An exposed aspartate, set on a helix among glutamines and hydrophobic side chains, marks the site on this target, a RelE/ParE family toxin from a Rhizobiaceae toxin-antitoxin system. The binder is a nanobody of 118 residues.

Target sequence: MKYTVRLSVAAQRDIDALVDYLVVHAGEPVAQAYIDRLQTFLKGFQSFPKRGTVRSEIRDGLRIVGFERSLSIAFTVKGETVYILRVMSGGQELRLYDE

Starting nanobody: QVQLQESGGGLVQAGGSLRLSCTTSGFTSDDAIISWFRQAPGEEREFVGRIYVRYGITRYADSVKGRFTISRDNAKNTFYLQMNSLKTEDTAVYYCAASEFLTSEYYWGQGTQVTVSS

This is the structural model for those sequences.
Amino acid sequence: MKYTVRLSVAAQRDIDALVDYLVVHAGEPVAQAYIDRLQTFLKGFQSFPKRGTVRSEIRDGLRIVGFERSLSIAFTVKGETVYILRVMSGGQELRLYDE
Amino acid sequence: QVQLQESGGGLVQAGGSLRLSCTTSGFTSDDAIISWFRQAPGEEREFVGRIYVRYGITRYADSVKGRFTISRDNAKNTFYLQMNSLKTEDTAVYYCAASEFLTSEYYWGQGTQVTVSS
């Protein structure tokens, strides 16, 4: 079964910030390799959507999965769609909705 | 409707250079990915390189790294593949393709023939 994967506005902002950080502090080759691996990982939800740890105590249906021990990806599965809610670096507090 | 058109193919001697163009219409997403692929007769379509338009970041297959460069003309919705130090094994039909960051579907151009003679 193939799921649609969508990014929230917040998740897109998270990825934009990550890319900017990597370009500035690690250089374009590192950022290039990283975004390619991240894209591949996120596309993997199309085939394997119910990954990670269920965190219903935070929000009903919330799941969190790690990426390369450096990011936490917050997402939910509704119908045949995976909604990526946040893409956060380690140590960041989870915020599902910005004020 | 999304359309892509390649141009600039032709015959070139080994060691030479050639610049391909990919003109896009009906596809204006900031999260677009423009990719180049090539296909030699009897072989599968092979990834050459791509540009993540949102970030301006490029990636290349190992076989062309250092020889090929992807660039963009923002004013013309045109993407370029600059091919330097061409080898006979670079002979193929070259395709540009458009996709979005998280979709698996590609919109393909018709292809342009590149022939590298020794």

All structures and outcomes here are computed, and none is measured in an experiment. Each trial edits the parent sequence, meaning the best nanobody so far, and is compared with it. Residues are numbered sequentially along each chain, not by an antibody scheme.

## Trial 1: G56E+R59L

In the binder's CDR2, G56 grazes target E28, while R59 rests against target Q32 and D36 and forms a salt bridge with the latter. Does G56E+R59L hurt predicted binding?

Result: Yes, it hurts badly, and the parent sequence stays. The variant cannot be placed reliably on the target. Losing the salt bridge and putting an acid near target E28 are both plausible causes.

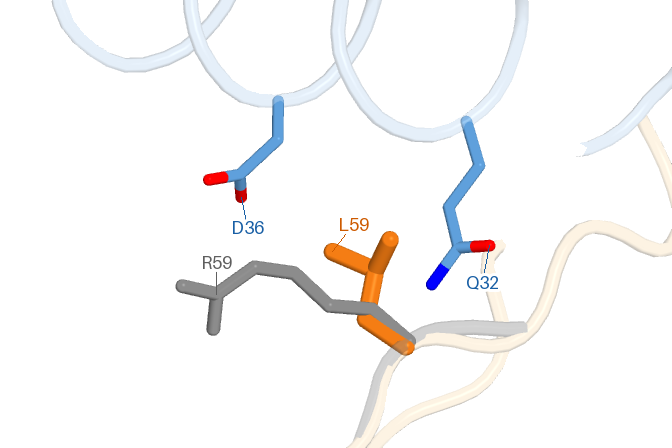
R59L near target Q32 and D36, with the variant laid onto the earlier pose, the old side chain in gray, the new one in orange and target residues in blue. Throughout, dashed lines are the polar contacts of just the one model drawn; the text follows the consensus of the predictions, so the two can differ.

## Trial 2: R54K+S104T

Binder R54, in CDR2, lies against target Q12 and pairs with target D16. S104, in CDR3, hydrogen bonds to target Q46. Might R54K+S104T make this a weaker binder?

Result: Yes, a far weaker one in the prediction, so neither edit is kept. No dependable pose emerges. Both edits are conservative, which suggests that reach or shape matters at one or both positions.

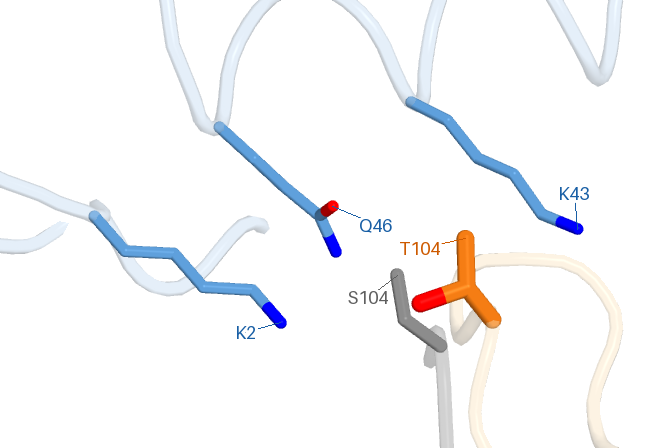
S104T with target K2, K43 and Q46.

## Trial 3: L102W

L102, in CDR3, sits on a hydrophobic patch of target V5, L7 and L42, and its backbone hydrogen bonds to target Q46. Is there any binding benefit from L102W?

Result: None. It is a predicted liability, and leucine stays. The variant's pose is uncertain, but tryptophan may be too bulky to use the patch as leucine does.

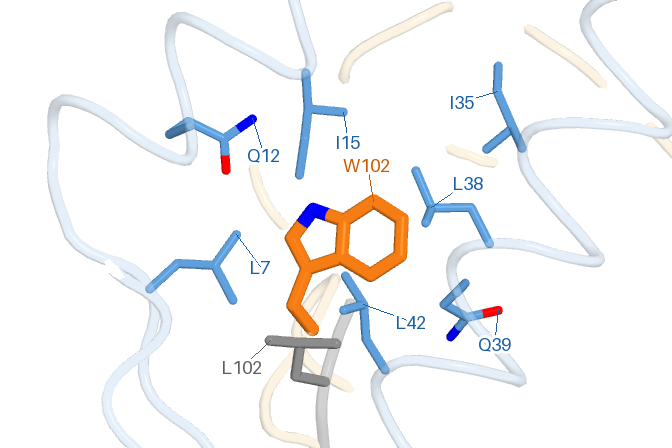
L102W with target residues including L7, I15, I35 and L42.

## Trial 4: F101W

The ring of F101, in CDR3, lies against target I35 and Q39, and its backbone hydrogen bonds to that glutamine. Does F101W favour or disfavour binding?

Result: It does neither in the model, and the parent sequence keeps phenylalanine. W101 makes the same contacts, and the backbone of binder T103 gains a hydrogen bond to target K43. This spot appears to accept a larger aromatic ring without rewarding it.

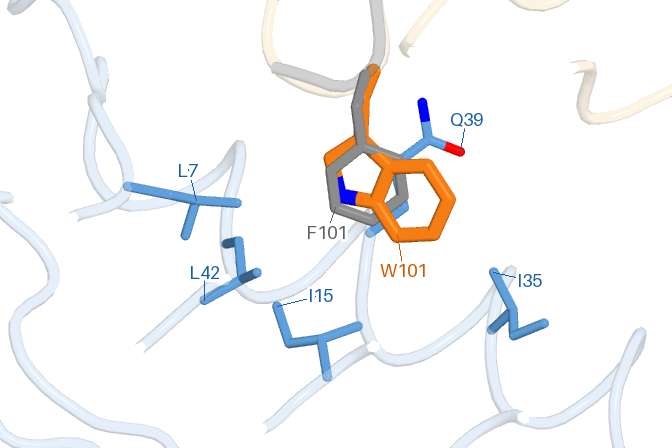
F101W among target L7, I15, I35, Q39 and L42.

## Trial 5: R59K

Binder R59 leans on target Q32 and D36, pairing its charge with the aspartate. Does R59K give better affinity than the parent sequence has?

Result: Yes, better predicted affinity, and R59K is carried forward. Lysine keeps the salt bridge and the Q32 contact but no longer packs against D36, which gains a second salt bridge from binder R50. The smaller charged tip may leave room for both residues to reach the same acid.

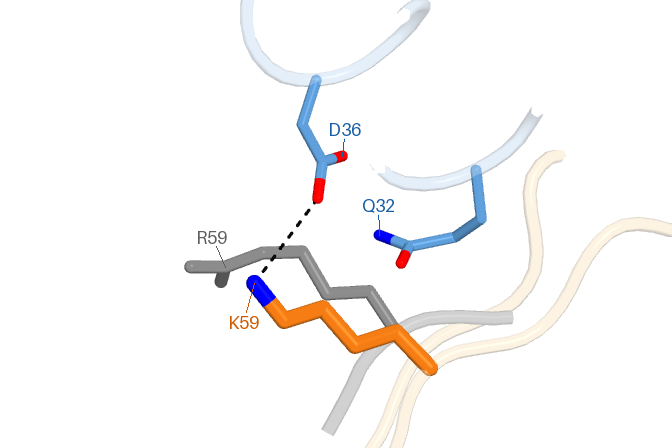
R59K beside target Q32 and D36.

## Trial 6: Y55F+I57T

In CDR2, Y55 hydrogen bonds to target Q12 and D16 and nestles against target D16, V19 and I35. Binder I57 touches target E28 and Q32. Does Y55F+I57T weaken or strengthen binding?

Result: It greatly weakens modelled binding, and the pair is dropped. There is no trustworthy pose to inspect. Phenylalanine lacks the hydrogen-bonding hydroxyl and threonine offers less nonpolar surface, so either edit could be responsible.

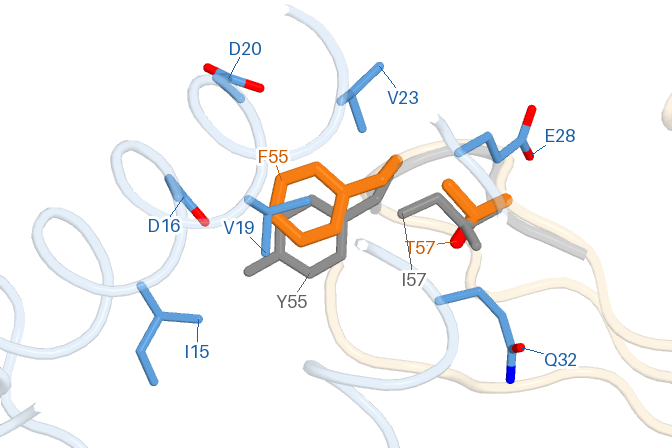
Y55F+I57T laid onto the earlier pose, with target residues including D16, V19, E28 and Q32.

## Trial 7: Y55I

Binder Y55 combines polar bonds to target Q12 and D16 with nonpolar contact at target V19 and I35. Does Y55I hurt predicted binding?

Result: Yes, severely, so tyrosine stays. The model finds no convincing placement for the variant. Isoleucine has neither a flat ring nor a hydroxyl, which suggests that hydrophobic character alone is not enough here.

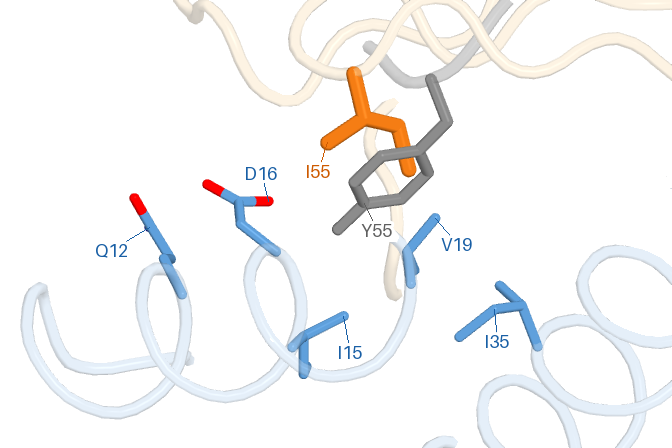
Y55I with target Q12, I15, D16, V19 and I35.

## Trial 8: K59Q

Binder K59 runs alongside target Q32 and forms a salt bridge with target D36. Might K59Q make the nanobody a weaker binder?

Result: Yes, it is predicted to be weaker, and lysine is retained. Q59 only brushes D36. Glutamine is polar but neutral, so the missing charge pair probably accounts for much of the loss.

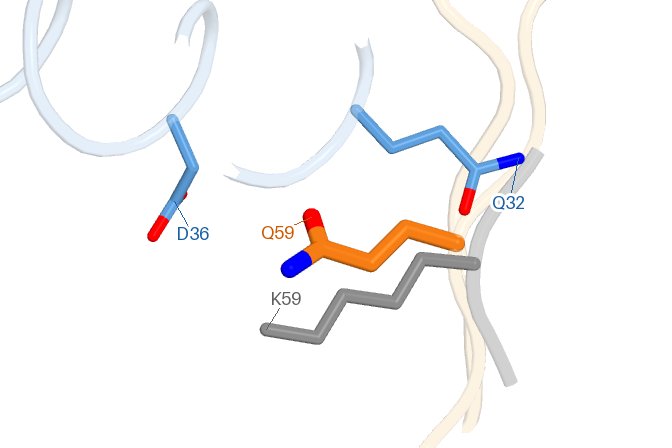
K59Q near target Q32 and D36.

## Trial 9: G56T+E100D

Binder G56 has only glancing contact with target E28, as does CDR3 residue E100 with target Q39. Is there any binding benefit from G56T+E100D?

Result: None. The pair is a large predicted liability and is set aside. Neither new residue holds a steady contact with the target, and binder I57 loses its contact with target E28. Glycine may permit a CDR2 turn that other residues strain, which would also fit trial 1, but neither trial changes it alone.

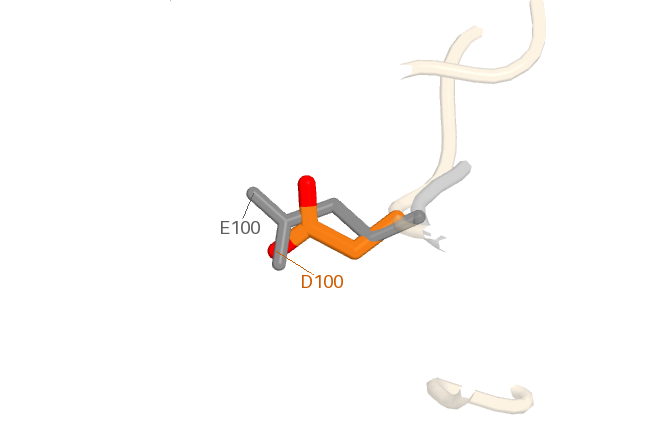
E100D, with no target residue close enough to be drawn.

## Trial 10: I57L+S104D

Binder I57 rests on target E28 and Q32, and binder S104 hydrogen bonds to target Q46. Does I57L+S104D favour or disfavour binding?

Result: It favours predicted binding, and both edits join the parent sequence. L57 keeps the old contacts and adds target A31. D104 trades the hydrogen bond for salt bridges with target K2 and K43. A closer fit to the helix and an acid facing two lysines could each help, and their shares cannot be separated.

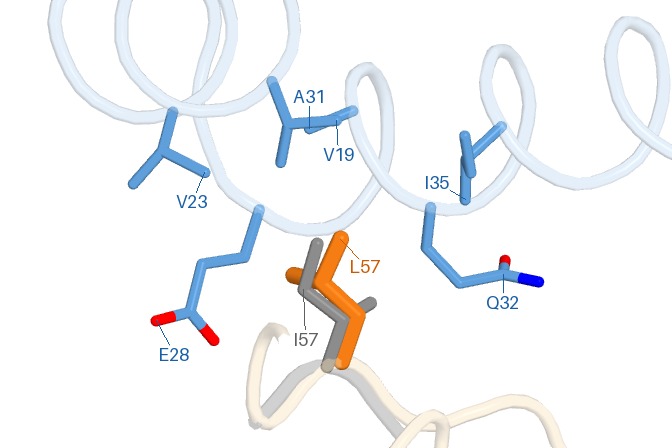
I57L with target residues including E28, A31 and Q32.

## Trial 11: T103D

T103, in CDR3, hydrogen bonds through its backbone to target K43. Does T103D give better affinity than the parent sequence has?

Result: No, computed affinity is about equal, and threonine stays. D103 makes only marginal contact with K43. With binder D104 already paired to that lysine, another acid may have little to add.

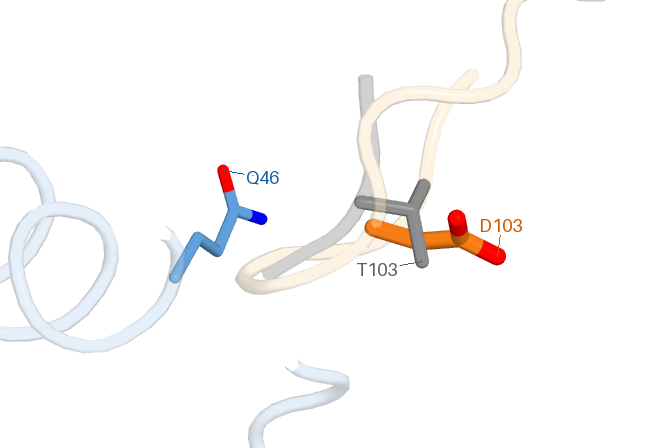
T103D with target Q46.

## Trial 12: D31N

D31, in the binder's CDR1, just reaches target Q12. Does D31N weaken or strengthen binding?

Result: It strengthens predicted binding and becomes part of the parent sequence. N31 forms a hydrogen bond to Q12. Asparagine is about the size of aspartate but is uncharged and can donate hydrogen bonds as well as accept them, which probably suits the glutamine better.

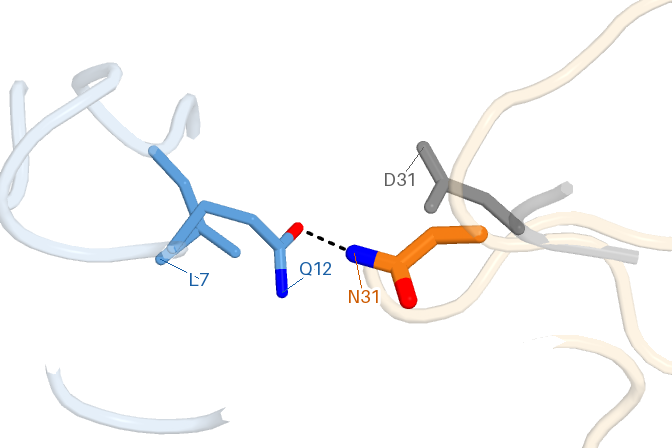
D31N beside target L7 and Q12.

## Trial 13: R54K+T103R

Binder R54 contacts target Q12 and pairs with target D16, while the backbone of binder T103 bonds to target K43. Does R54K+T103R hurt modelled binding?

Result: Yes, it hurts, and neither edit is kept. K54 preserves the salt bridge but lies against D16 instead of Q12. R103 comes close to the like charge of target R6, and binder Y55 loses contact with target I35. Repulsion may contribute, as may the lysine, which is also present in the poor variant of trial 2.

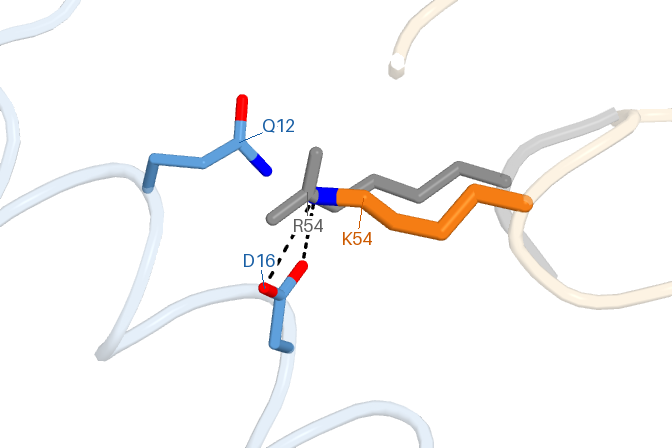
R54K with target Q12 and D16.

## Trial 14: Y52W+F101L

Binder Y52, in CDR2, and F101 both press against target I35 and Q39. The tyrosine also hydrogen bonds to target D36 and Q39. Might Y52W+F101L make this a weaker binder?

Result: Yes, weaker by prediction, so the parent sequence stands. W52 keeps only the I35 contact. L101 retains its packing and backbone bond with Q39 but no longer reaches I35. Binder Y55 also parts from I35, and binder L57 from target A31. Packing along this helix seems to loosen, though neither edit can be blamed alone.

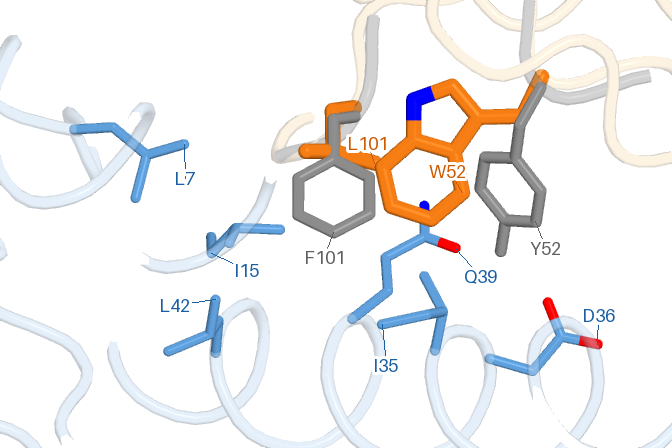
Y52W+F101L with target residues including I35, D36 and Q39.

## Trial 15: F101K

Binder F101 covers target I35 and Q39 and makes a backbone hydrogen bond to the glutamine. Is there any binding benefit from F101K?

Result: None. It is a major predicted liability and is not kept. K101 loses those contacts and merely skims target L7. Other contacts shift: binder L102 now meets target I35, while binder Y52 stops packing against Q39 and binder Y55 loses its bond to target Q12. A charged, flexible chain is probably a poor substitute for a ring on this partly hydrophobic surface.

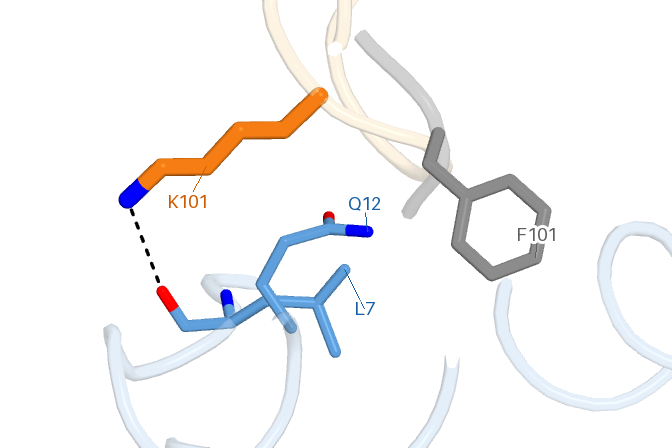
F101K near target L7 and Q12, with the old binder laid onto the new pose.

## Trial 16: L102G

The side chain of binder L102 occupies the patch formed by target V5, L7 and L42. Does L102G favour or disfavour binding?

Result: It disfavours predicted binding, and leucine remains. G102 has no side chain for the patch, and its backbone bonds to target Q39 instead of Q46. Binder Y52 and F101 lose their hydrogen bonds to Q39, and binder D104 its salt bridge to target K43. New packing of binder I33 against Q39, and of F101 against target L38 and L42, apparently fails to compensate. Together with trial 3, this points to a medium-sized hydrophobic residue here.

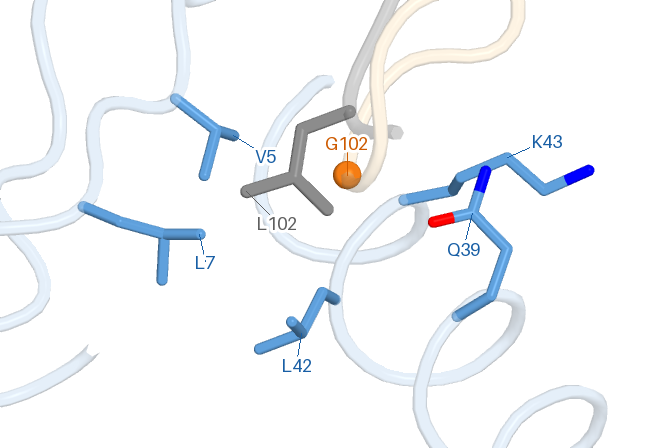
L102G with target V5, L7, Q39, L42 and K43.

## Trial 17: R54E

Binder R54 lies along target Q12 and offers a positive charge to target D16. Does R54E give better affinity than the parent sequence has?

Result: No, far poorer predicted affinity, and arginine stays. E54 puts a negative charge close to D16. Turning a salt bridge into a repulsion is the likely cause.

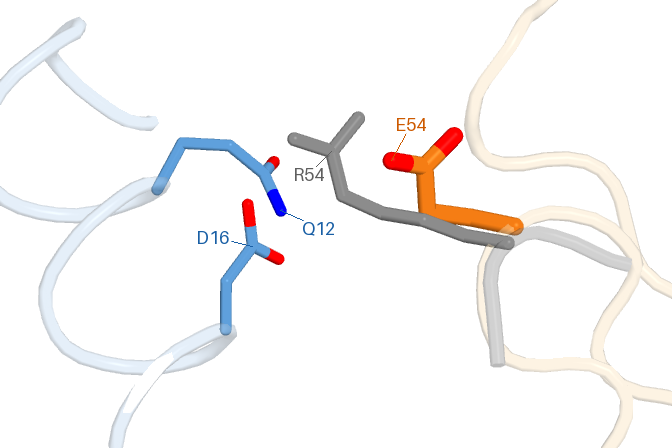
R54E near target Q12 and D16.

## Trial 18: Y52F+K59R

Binder Y52 touches target I35 and Q39 and hydrogen bonds to target D36 and Q39. Binder K59 meets target Q32 and pairs with D36. Does Y52F+K59R weaken or strengthen binding?

Result: Neither. Predicted binding is steady, and the parent sequence is unchanged. F52 keeps only the I35 contact, while R59 makes the same contacts as lysine. Binder R50 gains a hydrogen bond to Q39, perhaps standing in for the lost hydroxyl, and binder Y55 loses contact with I35. The contacts do not fully explain why arginine is tolerated here when lysine outranks it in trial 5.

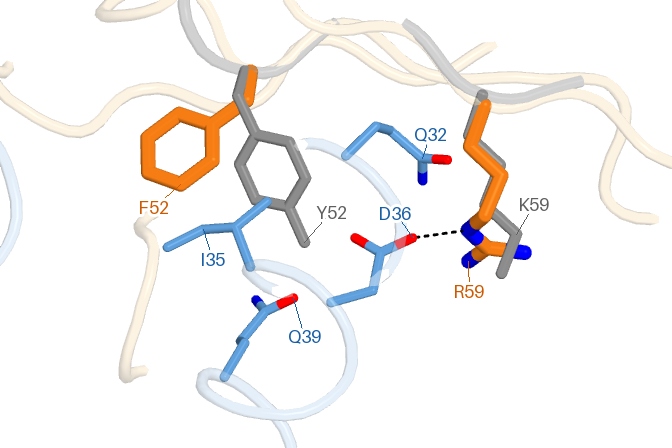
Y52F+K59R with target Q32, I35, D36 and Q39.

## Which design ranks highest?

The best design is the parent sequence set in trial 12, which carries D31N+I57L+R59K+S104D. It ranks far above the start in predicted binding, and its interface is modelled with confidence.

Final nanobody: QVQLQESGGGLVQAGGSLRLSCTTSGFTSDNAIISWFRQAPGEEREFVGRIYVRYGLTKYADSVKGRFTISRDNAKNTFYLQMNSLKTEDTAVYYCAASEFLTDEYYWGQGTQVTVSS

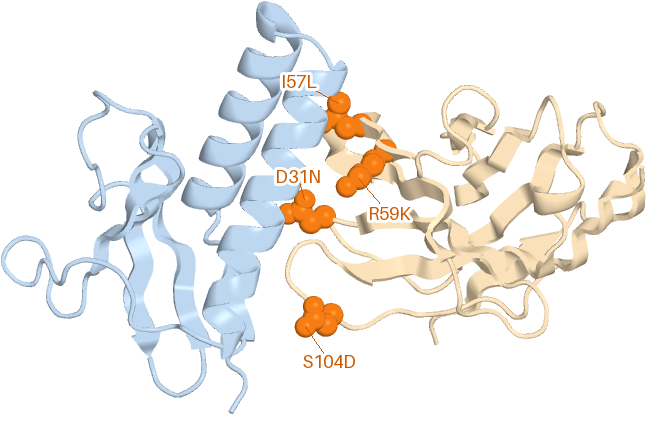
The whole final complex, with the target in pale blue, the binder in pale orange and the side chains that differ from the start as orange spheres.

## What does this target want from a binder?

The predictions favour matched charges around a hydrophobic centre, supplied mostly by CDR2 and CDR3. Binder R54 faces target D16, and binder K59 shares target D36 with binder R50. Binder D104 meets target K2 and K43, although its gain is seen only together with L57, which lies on target E28, A31 and Q32. In CDR1, a neutral amide at position 31 suits target Q12.

At the centre, the predictions favour tyrosine at binder position 55, bonding to target Q12 and D16 while covering target V19 and I35. They also favour phenylalanine or tryptophan at 101, against target I35 and Q39, and leucine at 102, on target V5, L7 and L42. Tyrosine serves well at 52, where phenylalanine is tolerated alongside K59R.

The changes to avoid in the binder, on these predictions, are an acid at 54, loss of the positive charge at 59, isoleucine at 55, lysine at 101, and a much larger or smaller residue at 102. Keeping glycine at 56 also looks prudent, though that evidence comes only from paired edits.